# Substitutions in an antibody Fv against a Rhodobacterales PIN domain-containing protein

The target is a PIN domain-containing protein from Rhodobacterales.

Target sequence: MKAVLDACVLYPTVLREILQGAAAAGLYDPVFSERILREWVLATAKLGADAPATAVGEAATLRAAFPRALTRERPEIEARLLLPDPNDVHVLATAIASGADAIVTFNAQDFPGHVLAAEGIARKPEILFRPPDEGL

Starting Fv, numbered sequentially along each chain: VH: DVHLQESGPGLVKPSQSLSLTCYVTGYSIIYIDSLTWIRQFPGNKLEWMGYINLDGGTIYNPSLKNRISITRDTSKNQFFLKLNSVTAEDTASYYCAAQTTDGYYDNYYWGQGTTLTVSS VL: QIVLTQSPAIMSASPGEKVTLTCSASSTVNSPFLYWYQQKPGSSPKLWIYSASKLESGVPARFSGSGSGTSYSLTISSLEAEDGASYFCHQTKGKISTFGGGTKLEIK

In silico complex, binder last:
């Protein structure tokens, strides 16, 4: 399975590490763009003045760990797409351009299933990648 | 099969806070992608109030002017609506509605609704 | 934000008639996020039409939806007694949703 990681699932450290670990174990193939990474880094500004610099380093580590995951931005694909928030269109465009099977995001209402299904793309909650609770 | 049931005090005095609970059975709320609150006024008009996402992030109707709070408690398997400084214009039936996914398709489940009256 | 106007508030028609319900927006809405709901007395609303024109599962083929921009409609090609209900249009733009005021369809 190939899945685009939305910035909102990269932002929380624990979840990002779980998603990285699952990818490193070969459970799925991650996809992201420079814009997704940039949105993640910029979102950390509310955590404090030094948080974006830390996130730049973490994004560089993610890039280095998964060099085939980086997908170039496709403005021509973005131009034909509609989502409830136009600022989310680049994520769907990345999924289309990379041939991804899914988008991993918390933002269910921003990625309506009927729109994604028309492109053959599923929306996946992050819970599918969490280790079993109490399961050892 | 997700079952939703709203519950609240039925009657609240003006200027107080309205508090409602959405009880979820047959499903763990950790798998509910989003939960929306909608109200229906006397005369049938519907108003979308806001929603809470899986990560706890919220989006609210701007007309509710920070009077609204939507929260959840995963240990109780419940969602909550709080509306501050109520007036008679807040008298309505209140619904919770859950969105889930089975991969490619969204599924929507509505509660039965509960009536709340704001009166002296 | 965007106001959805449904007029008239009440409409009556006989079984077998073609019925068209309208929904007018104060500014452009995006057709993929234009929805119709059916509500019968004592019940919560049910999603009926999504993406302006696509029928939800279980909705009879006599229903159709159309429109773009600021003008949308729901059509029932041959009215049946069970179609008596209130119908609401609903849109999402910029993460904010609004509903129309509804049209109550009464069966003669």
């Amino acid at each position: 399975m190939k899945a685009v990681l939305d910035a909102c699932v990269l932002y929380p450290t624990v979840l990002r590490e779980i998603l990285q670990g699952a990818a490193a174990a070969g459970l799925y193939d991650p996809v992201f763009s420079e814009r997704i990474l940039r949105e993640w880094v910029l979102a950390t500004a509310k955590l404090g003045a030094d948080a974006p610099a830390t996130a730049v380093g973490e994004a560089a580590t993610l890039r280095a760990a998964f060099p085939r995951a980086l997908t170039r931005e496709r403005p021509e694909i973005e131009a034909r797409l509609l989502l409830p928030d136009p600022n989310d269109v680049h994520v769907l465009a990345t999924a289309i351009a990379s041939g991804a099977d899914a988008i991993v995001t918390f933002n269910a209402q921003d990625f309506p299933g009927h729109v994604l299904a028309a492109e053959g793309i599923a929306r996946k909650p992050e819970i599918l990648f969490r280790p079993p609770d109490e399961g050892l | 099969d997700v079952h939703l049931q709203e519950s609240g005090p039925g009657l609240v005095k003006p200027s107080q806070s309205l508090s409602l609970t959405c009880y979820v059975t047959g499903y763990s709320i950790i798998y509910i992608d989003s939960l929306t609150w909608i109200r229906q006024f006397p005369g049938n008009k519907l108003e979308w109030m806001g929603y809470i996402n899986l990560d706890g992030g919220t989006i609210y109707n701007p007309s509710l002017k920070n009077r609204i709070s939507i929260t959840r408690d995963t240990s109780k398997n419940q969602f909550f609506l709080k509306l501050n400084s109520v007036t008679a214009e807040d008298t309505a039936s209140y619904y919770c509605a859950a969105q889930t996914t089975d991969g490619y398709y969204d599924n929507y489940y509505w509660g039965q609704g509960t009536t709340l009256t704001v009166s002296s | 934000q965007i106001v959805l106007t449904q007029s008239p508030a009440i409409m009556s028609a006989s079984p077998g008639e073609k019925v068209t319900l309208t929904c007018s927006a104060s500014s452009t809405v995006n057709s993929p996020f234009l929805y119709w709901y059916q509500q019968k007395p004592g019940s919560s609303p049910k999603l009926w039409i999504y993406s302006a024109s696509k029928l939800e599962s279980g909705v009879p083929a006599r229903f159709s939806g159309s429109g773009s921009g600021t003008s949308y409609s729901l059509t029932i090609s041959s009215l049946e007694a069970e179609d008596g209900a209130s119908y609401f249009c609903h849109q999402t733009k910029g993460k904010i949703s609004t509903f129309g005021g509804g049209t109550k369809l009464e069966i003669k």

All structures and binding outcomes here are computed predictions, with no affinity measurements behind them.

## VH Y104L

VH Y104L, in CDR-H3, is predicted to bind more weakly than the starting design, which remains the baseline. The tyrosine rests against target I121 and A122, and the smaller leucine may cover that patch less well. The mutant cannot be placed reliably on the target, so this is an inference from the old contacts.

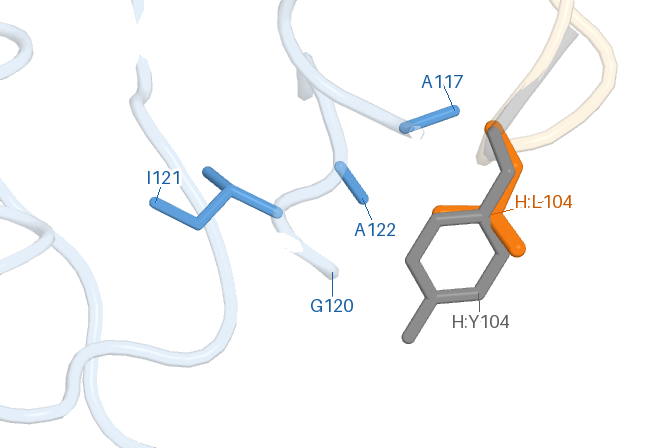
VH Y104L beside target A117, G120, I121 and A122, with the old side chain gray, the new one orange and target residues blue. Each close-up shows one of several predicted models, with close polar atoms joined by dashes; the text counts only contacts that most of the models share.

## VL Y35L

VL Y35L, in CDR-L1, is a far poorer predicted binder and is dropped. The tyrosine lies against target H114, whereas the mutant has no dependable binding geometry. Leucine keeps hydrophobic character but probably lacks the reach and flat face that suit a histidine ring.

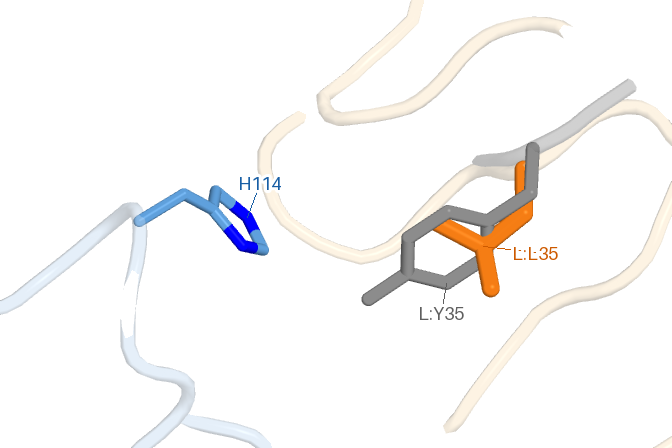
VL Y35L beside target H114.

## VH Y104W

VH Y104W underperforms the baseline in silico. Tryptophan keeps the contact with target I121 but trades target A122 for G120. Since a smaller aliphatic side chain and a larger aromatic one both fall short, the site seems to prefer the particular shape of tyrosine, which stays.

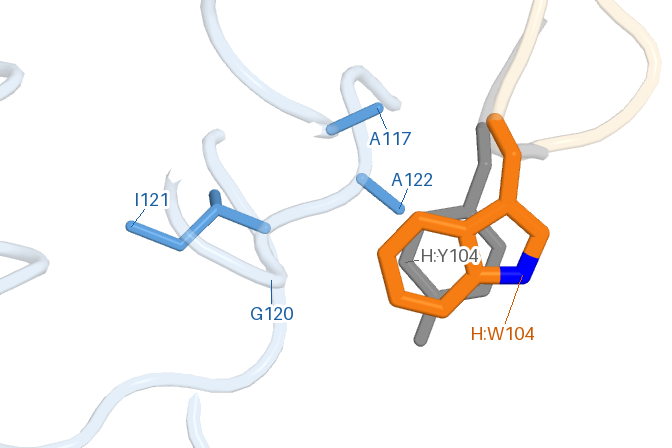
VH Y104W with target A117, G120, I121 and A122.

## VL F33L

VL F33L, in CDR-L1, is predicted to stabilize the complex and becomes the baseline. Phenylalanine touches target L82, L83, P84, P112 and V115, of which leucine retains L83, P84 and P112.

Elsewhere, VH Q99 now meets target A108, VL T92 meets target P84, and VL S51 forms a hydrogen bond to target H114. The backbone hydrogen bond between VH G103 and target R123 is lost. The smaller side chain may let both chains settle into a better overall fit despite covering less of the target itself.

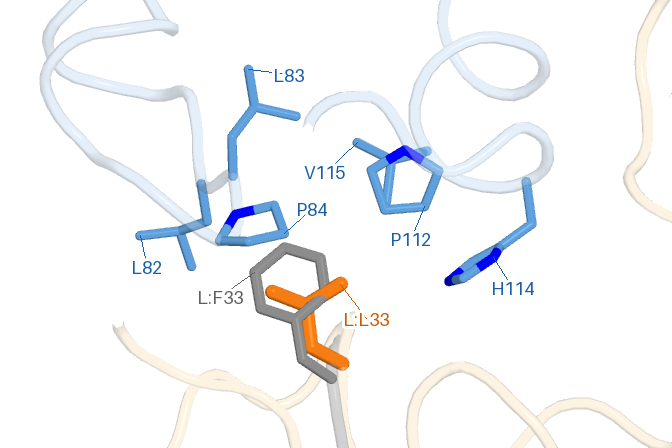
VL F33L among target L82, L83, P84, P112, H114 and V115.

## VH L54M

VH L54M, in CDR-H2, leaves predicted binding essentially unchanged and is not retained. Leucine in the current baseline sits against target F106 and P125, and methionine does the same. Exchanging these similarly sized hydrophobic residues appears to add no new interaction.

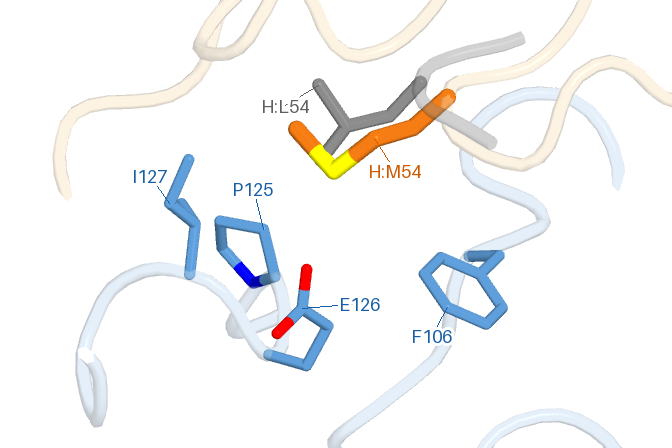
VH L54M near target F106, P125, E126 and I127.

## VH Y51R and VL G94E

Together, VH Y51R in CDR-H2 and VL G94E in CDR-L3 are predicted to destabilize the complex severely, and neither is kept. In the baseline, the tyrosine contacts target Q109 and the glycine makes a backbone hydrogen bond with target P84. No trustworthy arrangement emerges for the mutant. Arginine may forfeit aromatic packing, or glutamate may strain a loop suited to glycine, but their effects cannot be separated.

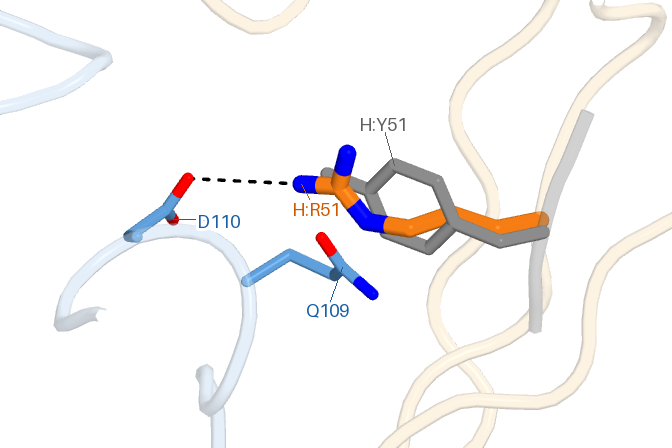
VH Y51R beside target Q109 and D110.

## VH L54R

The VH L54R mutant is predicted to bind more tightly and replaces the baseline. Arginine gives up leucine's contact with target F106, stays against target P125 and adds a salt bridge to target E126. Its aliphatic stem can pack while its charged tip reaches the carboxylate, which plausibly explains a gain that neutral methionine does not deliver.

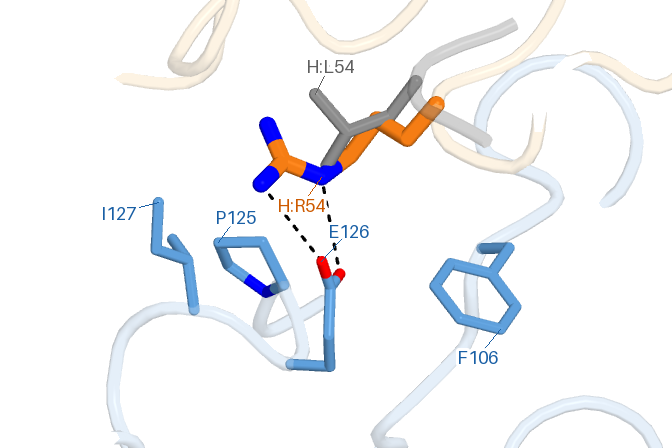
VH L54R with target F106, P125, E126 and I127.

## VH T101E and VL L33I

Combining VH T101E in CDR-H3 with VL L33I gives a much poorer predicted binder, so the baseline stands. The threonine hydrogen-bonds to target R123, and the leucine contacts target L83 and P84. The mutant's contacts are too uncertain to read.

Glutamate might seem a natural partner for target R123, but VH D33 and D106 already pair with it in the starting design, and another acid could crowd them. Isoleucine, branching nearer the backbone, could also fit poorly. Either substitution, or both, may be responsible.

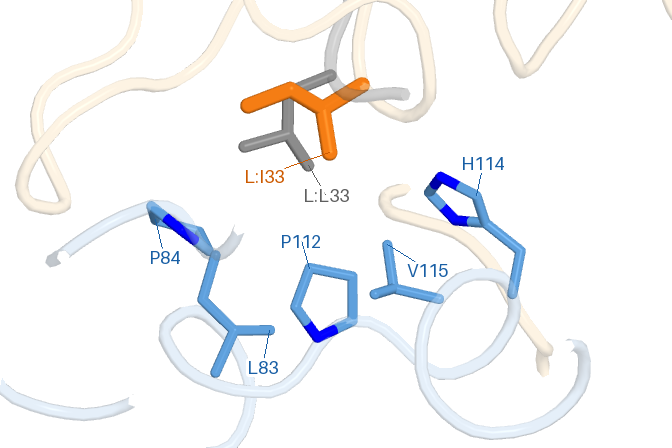
VL L33I, overlaid on the baseline's pose, near target L83, P84, P112, H114 and V115.

## VL Y35D

VL Y35D underperforms in silico and is set aside. Unlike tyrosine against target H114, aspartate makes no persistent target contact, and the hydrogen bond from VL S51 to that histidine also disappears. Taken with the leucine mutant, this suggests that the aromatic ring helps hold target H114 in place.

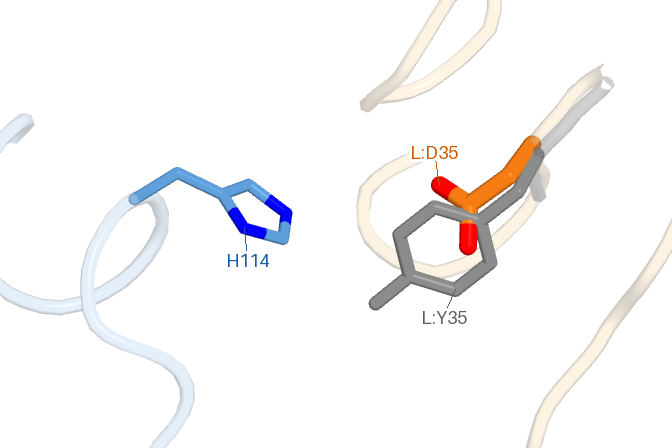
VL Y35D beside target H114.

## VH T101L and VL K95F

VH T101L with VL K95F, in CDR-L3, is predicted to bind far more weakly, and both are discarded. The baseline lysine forms salt bridges with target D85 and D110 and a backbone hydrogen bond with target P84, while the threonine bonds to target R123.

The mutant lacks a convincing bound structure. Phenylalanine cannot compensate the acidic patch, and leucine has no hydroxyl to offer. Losing the charge pairs is a plausible cause, although this mutant does not isolate it.

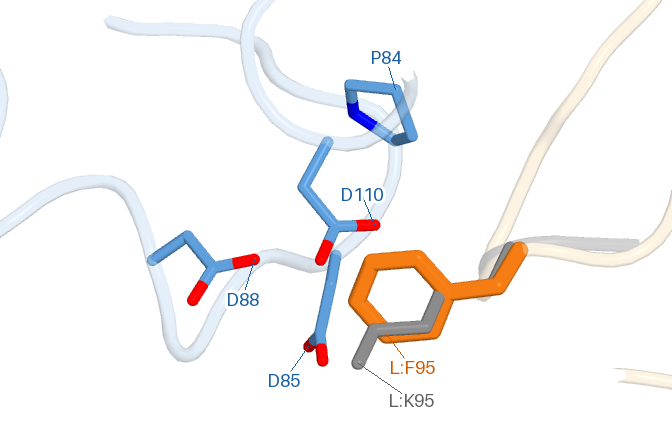
VL K95F, superimposed on the baseline's pose, with target P84, D85, D88 and D110.

## VH S34D and VL S51Y

The pair VH S34D in CDR-H1 and VL S51Y in CDR-L2 underperforms by a wide margin in silico and is not carried forward. Both serines make hydrogen bonds in the baseline, VH S34 to target Q109 and VL S51 to target H114. How the mutant would sit is unresolved. Aspartate may bury an unpaired charge, and tyrosine may be too bulky, but neither can be singled out.

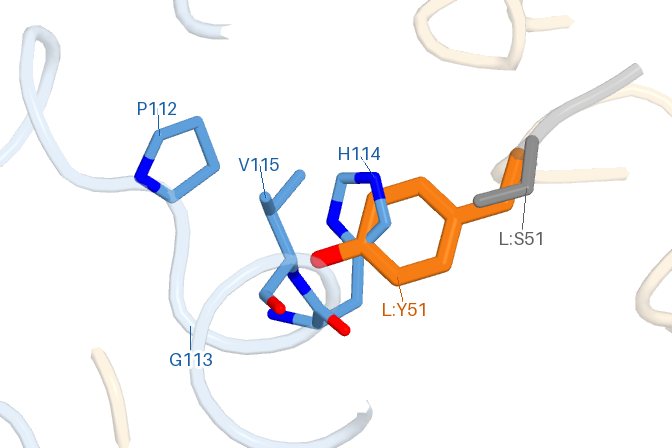
VL S51Y, laid onto the baseline's pose, near target P112, G113, H114 and V115.

## VH Y105F

VH Y105F, in CDR-H3, performs on a par with the baseline in silico, and tyrosine is kept. Neither residue holds a consistent target contact in this comparison, so the hydroxyl appears to contribute little here.

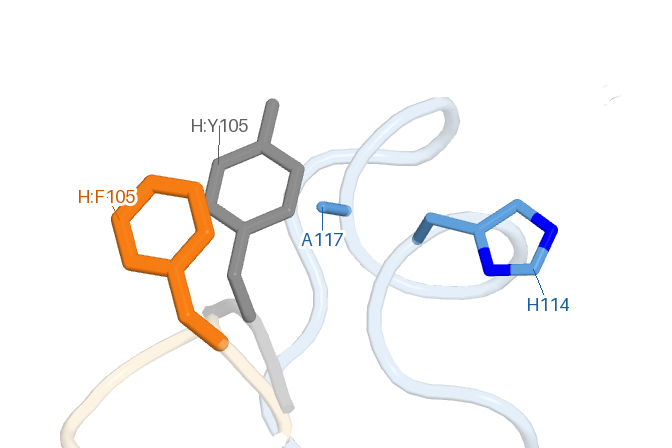
VH Y105F near target H114 and A117.

## VH L35I and VH T101S

VH L35I in CDR-H1 together with VH T101S gives a better predicted binder, which becomes the baseline. Neither leucine nor isoleucine at VH 35 steadily engages the target. At VH 101, threonine's hydrogen bond to target R123 gives way to a glancing contact from serine.

These contacts do not explain the gain. A change in internal packing or loop shape is possible, and the credit belongs to the pair.

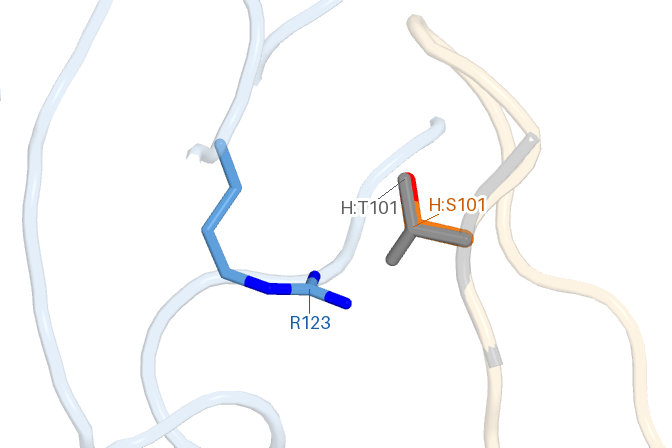
VH T101S beside target R123.

## VL P32L

VL P32L, in CDR-L1, is predicted to destabilize the complex, so proline stays. Leucine preserves the backbone hydrogen bond to target H114 but loses proline's packing against target L82. VH Y105 also loses a contact with target A117 that it makes in this baseline, while VH R54 gains one with target F106. Proline's rigid ring may set the loop shape and thereby influence how the whole Fv sits.

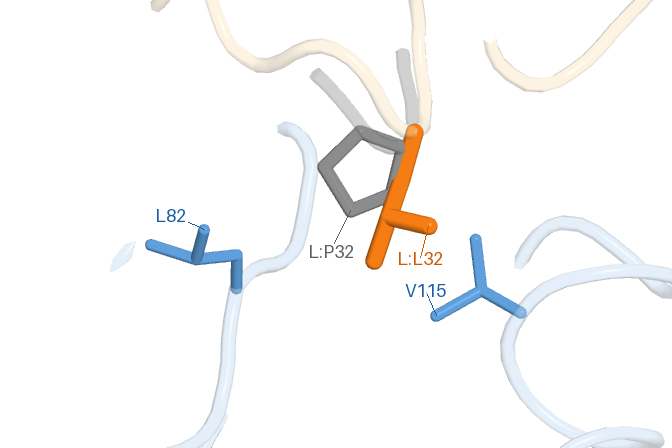
VL P32L with target L82 and V115.

## The final design and what the target favors

The best design carries VH L35I, VH L54R, VH T101S and VL F33L, and it is a far better predicted binder than the starting Fv.

Final sequence: VH: DVHLQESGPGLVKPSQSLSLTCYVTGYSIIYIDSITWIRQFPGNKLEWMGYINRDGGTIYNPSLKNRISITRDTSKNQFFLKLNSVTAEDTASYYCAAQTSDGYYDNYYWGQGTTLTVSS VL: QIVLTQSPAIMSASPGEKVTLTCSASSTVNSPLLYWYQQKPGSSPKLWIYSASKLESGVPARFSGSGSGTSYSLTISSLEAEDGASYFCHQTKGKISTFGGGTKLEIK

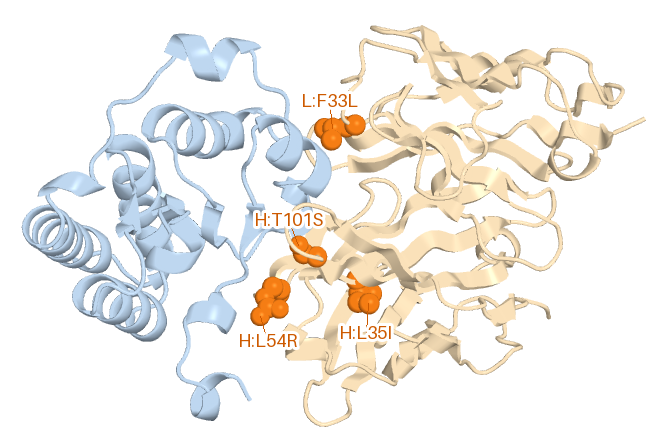
The whole final complex, with the target pale blue, the binder pale orange and side chains that differ from the start as orange spheres.

The predictions favor tyrosine at VL 35 against target H114, and at VH 104 against target A117, I121 and A122. The alternatives tried at both positions weaken predicted binding. VL Y50, VL S51 and VH Y105 also surround target H114 in the final model. Along target L82 to P84, the preference is for proline at VL 32 and for leucine over phenylalanine at VL 33, suggesting that fit matters more than bulk.

The models also favor complementary charges: VH R54 with target E126, VL K95 with target D85 and D110, and VH D33 and D106 with target R123. Of these, only the arginine is supported by an isolated substitution. Around target Q109, the modelled interface uses small hydrogen-bonding residues, VH S34 and T36, alongside aromatic VH Y51. VH I35 and S101 are favored as a pair, for reasons that remain unclear.

The combinations to avoid on these predictions are VH Y51R with VL G94E, VH T101E with VL L33I, VH T101L with VL K95F, and VH S34D with VL S51Y. Each alters a charge at an existing contact while changing a second contact residue, and each sharply weakens predicted binding, though the share of each substitution is unknown.